A nanobody against a DUF5655 protein from Thermococcus

The binder covers a mostly helical surface of this DUF5655 domain-containing protein, where glutamates lie beside a patch of leucine, valine and alanine. All structures and binding outcomes here are computed, and none is measured in an experiment.

Target: MNNTNTPKYGASGYRYLRPLAEEIILKKLERVSTARNSISPFFRENYRTKHLEFVIPFKALTSMEKHVLKEAGYPERLVRGDENAGLAKAFVIDVRAVEATSPELAEAILSAYRRM

Starting nanobody: QVQLVESGGGLVQAGGSLRLSCAASGFTSSSGVMAWYRQAPGKEREWVAAISLSTGRTRYADSVKGRFTISRDNAKNTVYLQMNSLKPEDTAVYYCNVLIRLSGFRFQRYWGQGTQVTVSA

Co-folded model of the target and the binder:
């Protein structure tokens, strides 16, 4: 996915971090949980678009990982992780948008979702 | 140990054809995706085509749809990229990639070393 609204380091700066960002995402799939909480990645359906989203809370990421995902252009949102918690920042990864640029990553995310 | 070896690159005139091969060894998983990517000088690596190892479904980037065909050997460890109607814009190093599931929620990506394709006007 190419989000044209995201600031970048020149024409190629945003995309040069994509391979590293994708490795981070693949690693976080190992930690996905059916429970929504502020420290574990989880899946949700976007109520408007009906797209599957993989949600990675900031607390599931090191400072370096947050920096890479931010600079690669992945969107940040406030989400409710824990049913008893308030909103917290997370990266929200729309699987259909990933399919446009990395079909194998999209398939890995879907495969993990189906096993839950 | 997983290895991917690309072959079939070379120099060809515009309008010509090439067939790339990616021989994979060191895994037997039927779950995953094999894909071709390319990188031209000064540009980012971009995906070109992909094939699911479990379903055989193929996908293509818009820039190559109708001209390139990805296929897989029935032995399941070699994929091909048939490139027809080549344009100078297709000049790049072409990389083979596989993303396979190791267990449960664990996945691993492997890359080949690439093969140069040069399309002259």

Numbering runs sequentially along each chain, without an antibody scheme. Every change is in the binder, and target residues are identified as such. Each mutant is compared with the template, the best design so far.

1. Problem: Is binding preserved with N to S at position 97, G to L at 104, F to K at 105 and F to Y at 107? Solution: No, predicted binding is reduced, and no reliable pose emerges. In the template's CDR3, N97 and G104 only graze the target, but F105 rests on target V32, A112, R115 and M116, and F107 on target L29, A108 and S111. Adding charge and a hydroxyl to this largely nonpolar patch may be the cost.

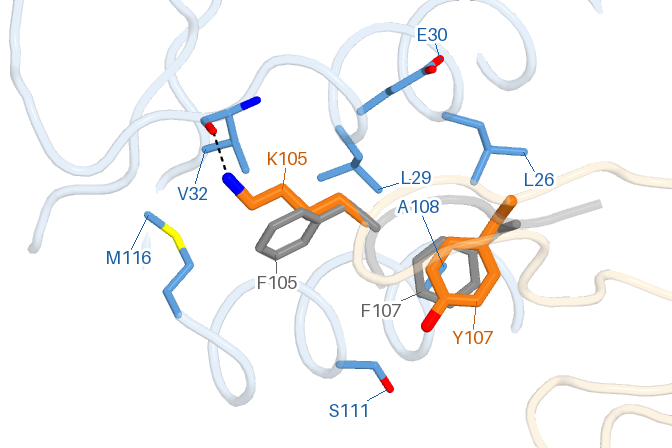
F to K at 105 and F to Y at 107 near target L29, V32 and A108, with old side chains gray, new ones orange and target residues blue. These views use one predicted model apiece and draw its polar contacts as dashes; the text counts only contacts that most of the models share.

2. Problem: Would S to F at position 52 with G to P at 104 mature affinity? Solution: Yes, predicted affinity rises, and this mutant becomes the template. In CDR2, S52 hardly reaches target E107, whereas the larger F52 lies against it. P104 grazes target R115 as glycine did, but may stiffen CDR3. Binder R101 also gains a hydrogen bond to target S111, and F107 reaches target L26. Either change could be responsible.

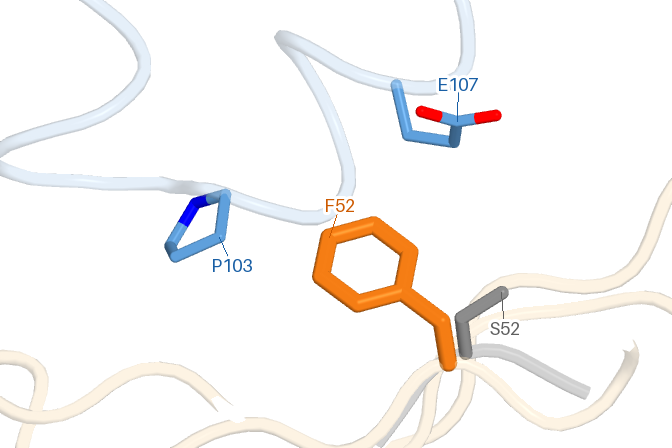
S to F at 52 beside target P103 and E107.

3. Problem: After A to N at position 50, R to I at 59, L to I at 99 and R to E at 106, does binding go down? Solution: Yes, predicted binding falls sharply, leaving no trustworthy pose. The template's R59 and R106 form salt bridges with target E99 and E30. Isoleucine cannot do this, and glutamate would repel its partner. The fit of A50 on target P103, and of L99 on target L26 and E104, may suffer too.

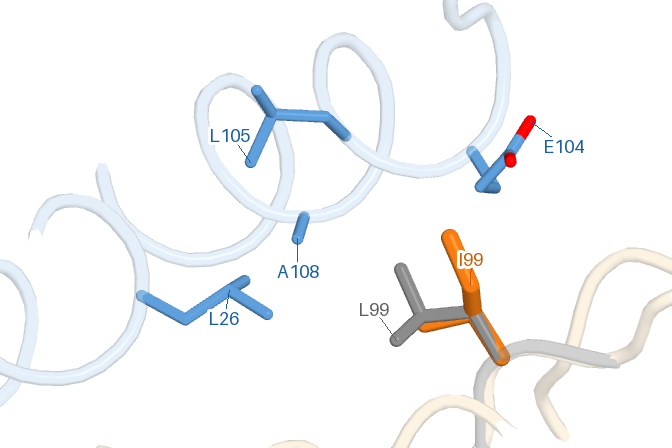
L to I at 99, overlaid on the template's pose, near target L26, E104 and A108.

4. Problem: Do A to S at position 35, L to I at 99, F to H at 105 and F to L at 107 compromise binding? Solution: Yes, severely in the prediction, and the pose is uncertain. A35 in CDR1 only brushes target E104, but the other three form the template's hydrophobic contact. Histidine is more polar than phenylalanine, leucine is smaller, and isoleucine branches closer to the backbone than leucine, so the fit probably loosens.

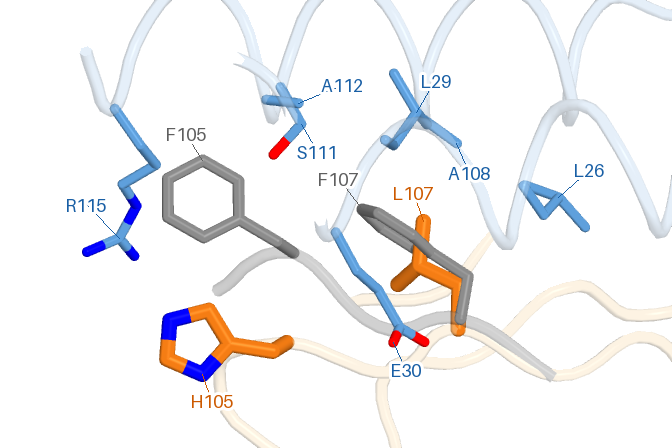
F to L at 107 and F to H at 105, overlaid on the template's pose, near target L26, L29 and A112.

5. Problem: Is binding preserved with R to G at position 59, N to I at 97, F to E at 107 and R to P at 109? Solution: No, it is predicted to be much weaker, with no dependable pose. The mutant removes R59's bridge to target E99 and R109's bridges to target E22 and E104. It also puts an acid where F107 meets the target's leucines. Any of these could hurt.

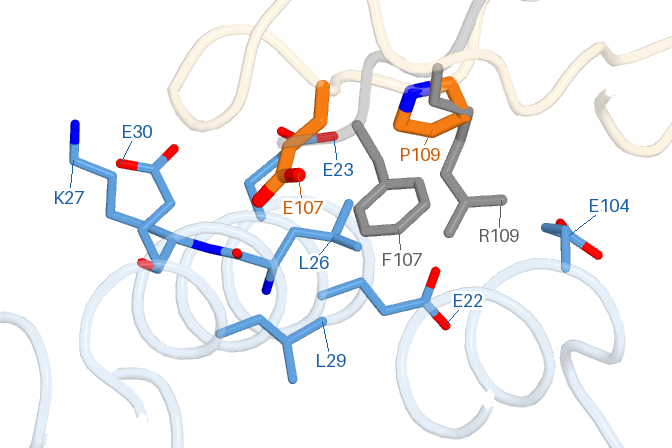
F to E at 107 and R to P at 109, overlaid on the template's pose, near target E22, L26 and E104.

6. Problem: Would R to N at position 57, R to Q at 101, F to Y at 107 and R to W at 109 mature affinity? Solution: No, predicted affinity erodes badly, and placement is unreliable. Three positive charges leave a binder that faces many glutamates. R57 only skims target E107, and R101 lies near the like-charged target R115, so losing R109's salt bridges seems costlier. Tyrosine's hydroxyl may also fit poorly at 107.

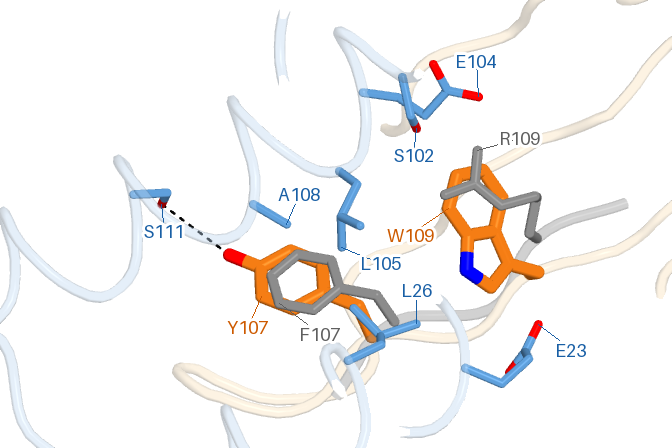
R to W at 109 and F to Y at 107 near target E23, L26 and E104.

7. Problem: After F to T at position 52, F to R at 105 and F to L at 107, does binding go down? Solution: Yes, predicted binding drops steeply, with no convincing pose. Three rings that lie against the target disappear together, and the new R105 would bring positive charge toward target R115.

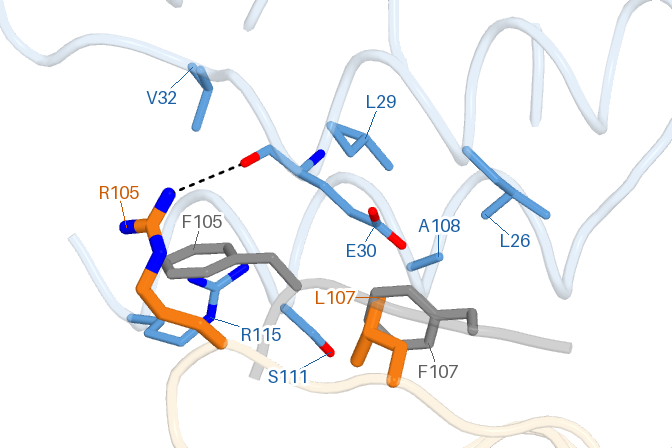
F to R at 105 and F to L at 107 near target L29, V32 and R115.

8. Problem: Do F to Y at position 52, R to L at 57 and N to K at 97 compromise binding? Solution: Yes, heavily in the prediction, and no pose is secure. F52 lies on target E107, while R57 and N97 just graze target E107 and E104. These modest contacts do not readily explain so large a loss.

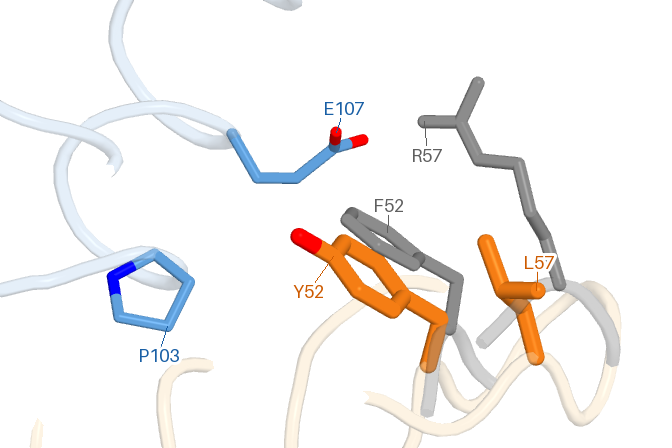
F to Y at 52 and R to L at 57 near target P103 and E107.

9. Problem: Is binding preserved with N to T at position 97 and F to L at 107? Solution: No, predicted binding is greatly reduced, and the pose is doubtful. F107 spans target L26, L29, A108 and S111, which leucine may be too small to cover. Every mutant altering N97 has also lost ground, so the cause remains unresolved.

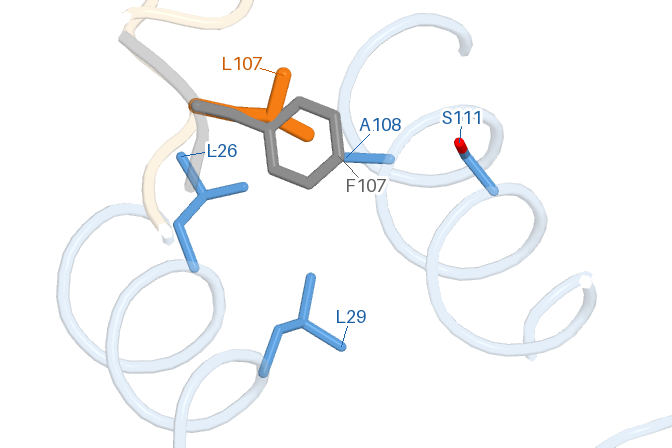
F to L at 107, overlaid on the template's pose, near target L26, L29, A108 and S111.

10. Problem: Would F to Y at position 52 with R to H at 59 mature affinity? Solution: No, predicted affinity falls a long way, without a credible pose. Histidine, shorter and mostly uncharged, is unlikely to keep R59's bridge to target E99. Tyrosine at 52 appears in a second losing mutant, so its hydroxyl is also suspect.

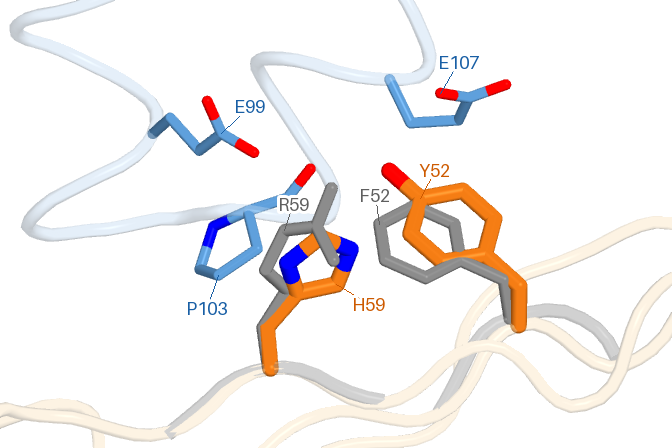
F to Y at 52 and R to H at 59, overlaid on the template's pose, near target E99, P103 and E107.

11. Problem: After V to I at position 33, S to A at 54, R to Q at 101 and Q to R at 108, does binding go down? Solution: No, predicted binding goes up, and this mutant is the new template. I33 in CDR1 keeps valine's contacts with target E104 and E107. Q101 retains the hydrogen bond to target S111 while shedding the charge near target R115. That plausibly helps, and suggests that mutant 6 suffered from its other changes. Positions 54 and 108 make no lasting contact before or after, while binder R109 now also leans on target E22.

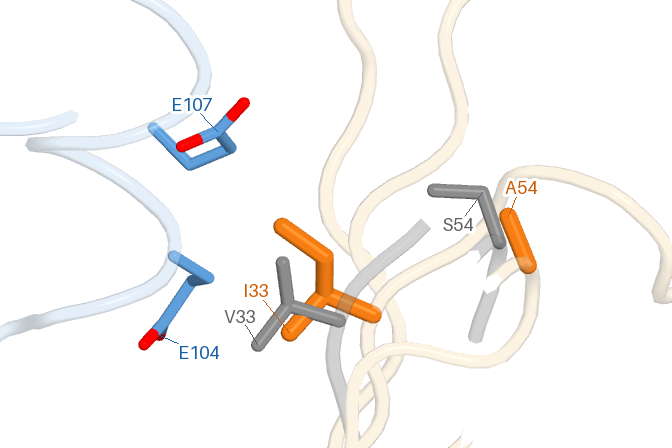
V to I at 33 and S to A at 54, with target E104 and E107.

12. Problem: Do F to L at position 107, R to K at 108 and R to Q at 109 compromise binding? Solution: Yes, predicted binding is much poorer, with no firm pose. R108 has no stable partner, but R109 bridges target E22, E23 and E104, which neutral glutamine cannot do. The ring at 107 is lost again as well.

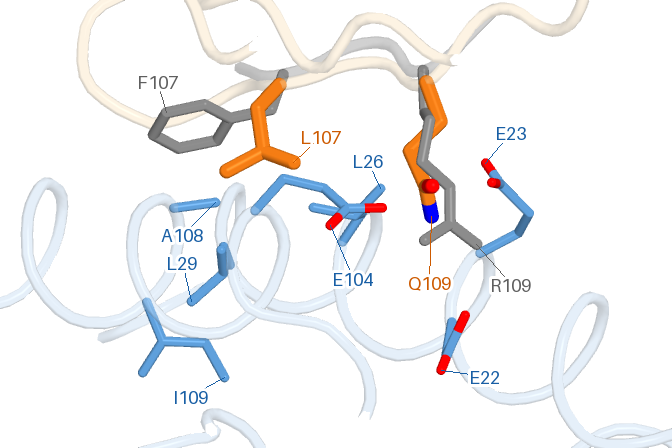
F to L at 107 and R to Q at 109, overlaid on the template's pose, near target E22, E23 and L26.

13. Problem: Is binding preserved with L to I at position 99, F to M at 105, R to K at 106 and R to S at 108? Solution: No, it is predicted to be far weaker, and placement is uncertain. The template's L99 touches target L26, E104 and A108, and R106 lies on target E30. The replacements at 99, 105 and 106 keep hydrophobicity or charge, which suggests that shape also matters.

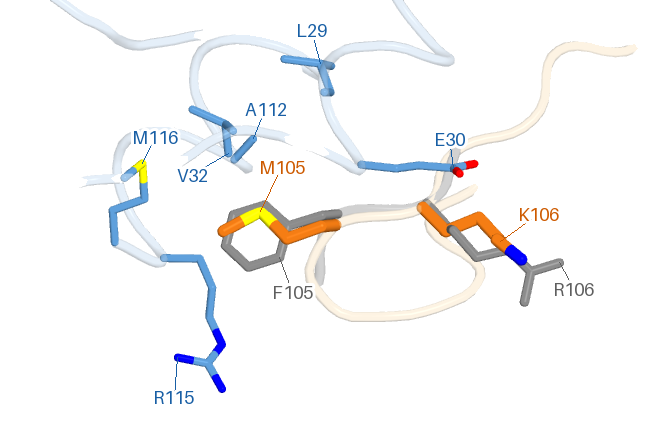
F to M at 105 and R to K at 106 near target E30, V32 and M116.

14. Problem: Would I to K at position 33, P to T at 104, F to W at 105 and R to Y at 109 mature affinity? Solution: No, predicted affinity erodes greatly, with no reliable pose. Tyrosine forfeits R109's salt bridges, and tryptophan may be too bulky for F105's place. The packing of I33 on target E104 and E107, and of P104 on target R115, may also be disturbed.

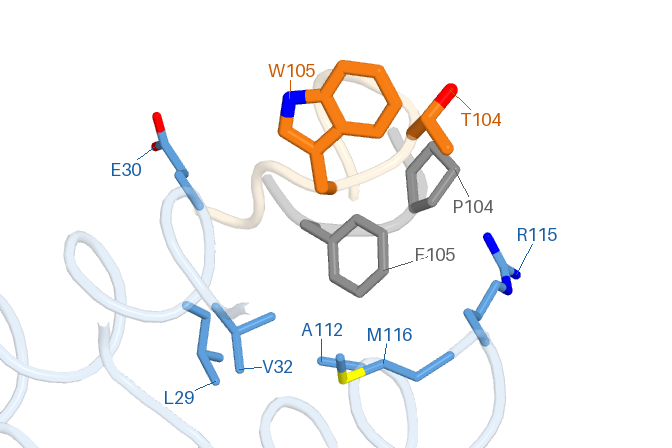
F to W at 105 and P to T at 104, overlaid on the template's pose, near target V32, A112 and R115.

15. Problem: After F to Y at position 105, R to Y at 108 and R to K at 109, does binding go down? Solution: Yes, steeply in the prediction, and the pose is unsettled. Lysine keeps the charge but lacks arginine's broad tip for engaging several glutamates. Tyrosine at 105 adds a hydroxyl near target V32 and M116. Either could explain the loss.

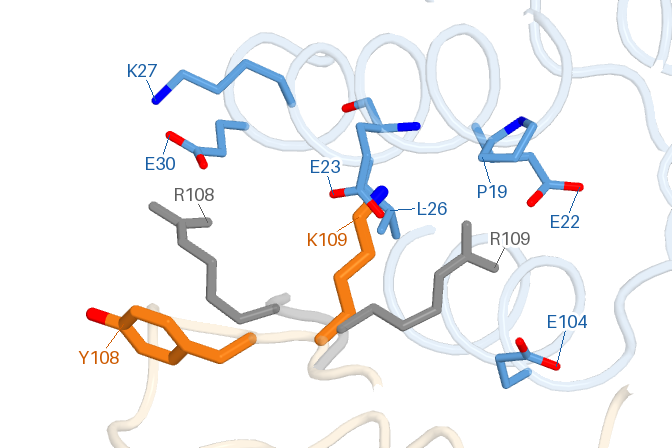
R to K at 109 and R to Y at 108, overlaid on the template's pose, near target E22, E23 and E30.

16. Problem: Do G to A at position 32, T to D at 55 and T to I at 58 compromise binding? Solution: No, they strengthen predicted binding, and the mutant is kept. None of these CDR1 and CDR2 positions holds a steady target contact before or after, so the effect is presumably indirect. Binder R57 gains a salt bridge to target E107 and framework Q39 meets target Y16, while R109 stops packing on target E104 but still bridges it.

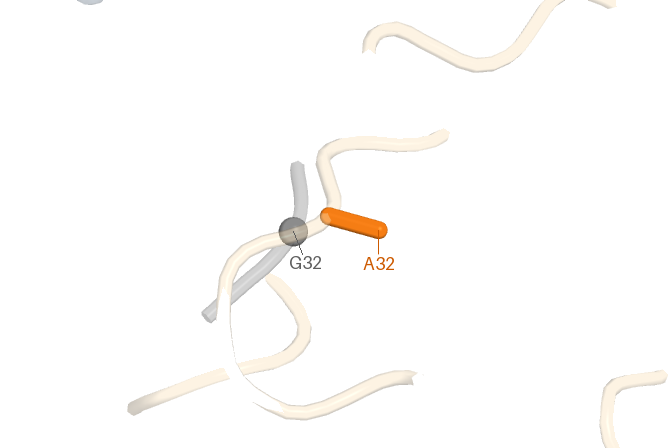
G to A at 32, with no target residue near enough to draw.

The best design combines the changes of mutants 2, 11 and 16. It is predicted to bind far better than the starting nanobody, with a confidently modelled interface.

Final nanobody: QVQLVESGGGLVQAGGSLRLSCAASGFTSSSAIMAWYRQAPGKEREWVAAIFLADGRIRYADSVKGRFTISRDNAKNTVYLQMNSLKPEDTAVYYCNVLIQLSPFRFRRYWGQGTQVTVSA

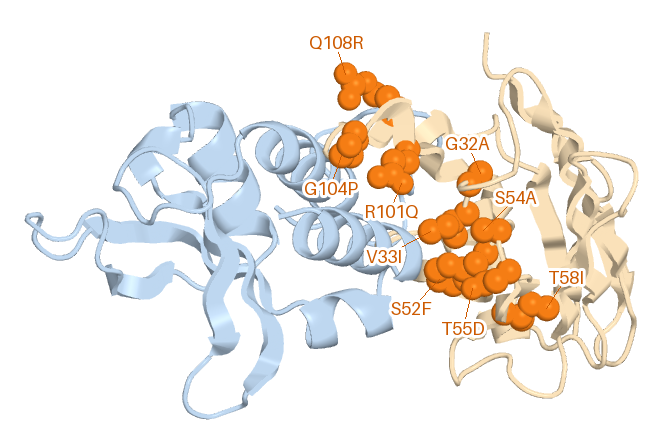
The final complex, with the target pale blue, the binder pale orange and side chains that differ from the start as orange spheres.

Since changes always come in groups, preferences at single positions are inferences. The predictions favor a hydrophobic CDR3 center, with binder L99, F105 and F107 covering the target patch around L26, L29, V32, A108 and A112. Around it they favor arginines: binder R109 for target E22, E23 and E104, R57 for target E107, and R106 and R108 for target E30. Near target S111 and R115, neutral Q101 and P104 suit the binder. Binder I33 and F52 pack on target E107, W47 covers target P103, and Y37 and N97 hydrogen-bond to target E104.

The predictions discourage removing R109 or reshaping L99, F52, F105 or F107, even with similar side chains. Mutants replacing binder N97 or R59 also fare poorly, although R59's bridge is not among the final contacts. The predicted gains come from changes at the rim or away from the interface, with the hydrophobic center left intact.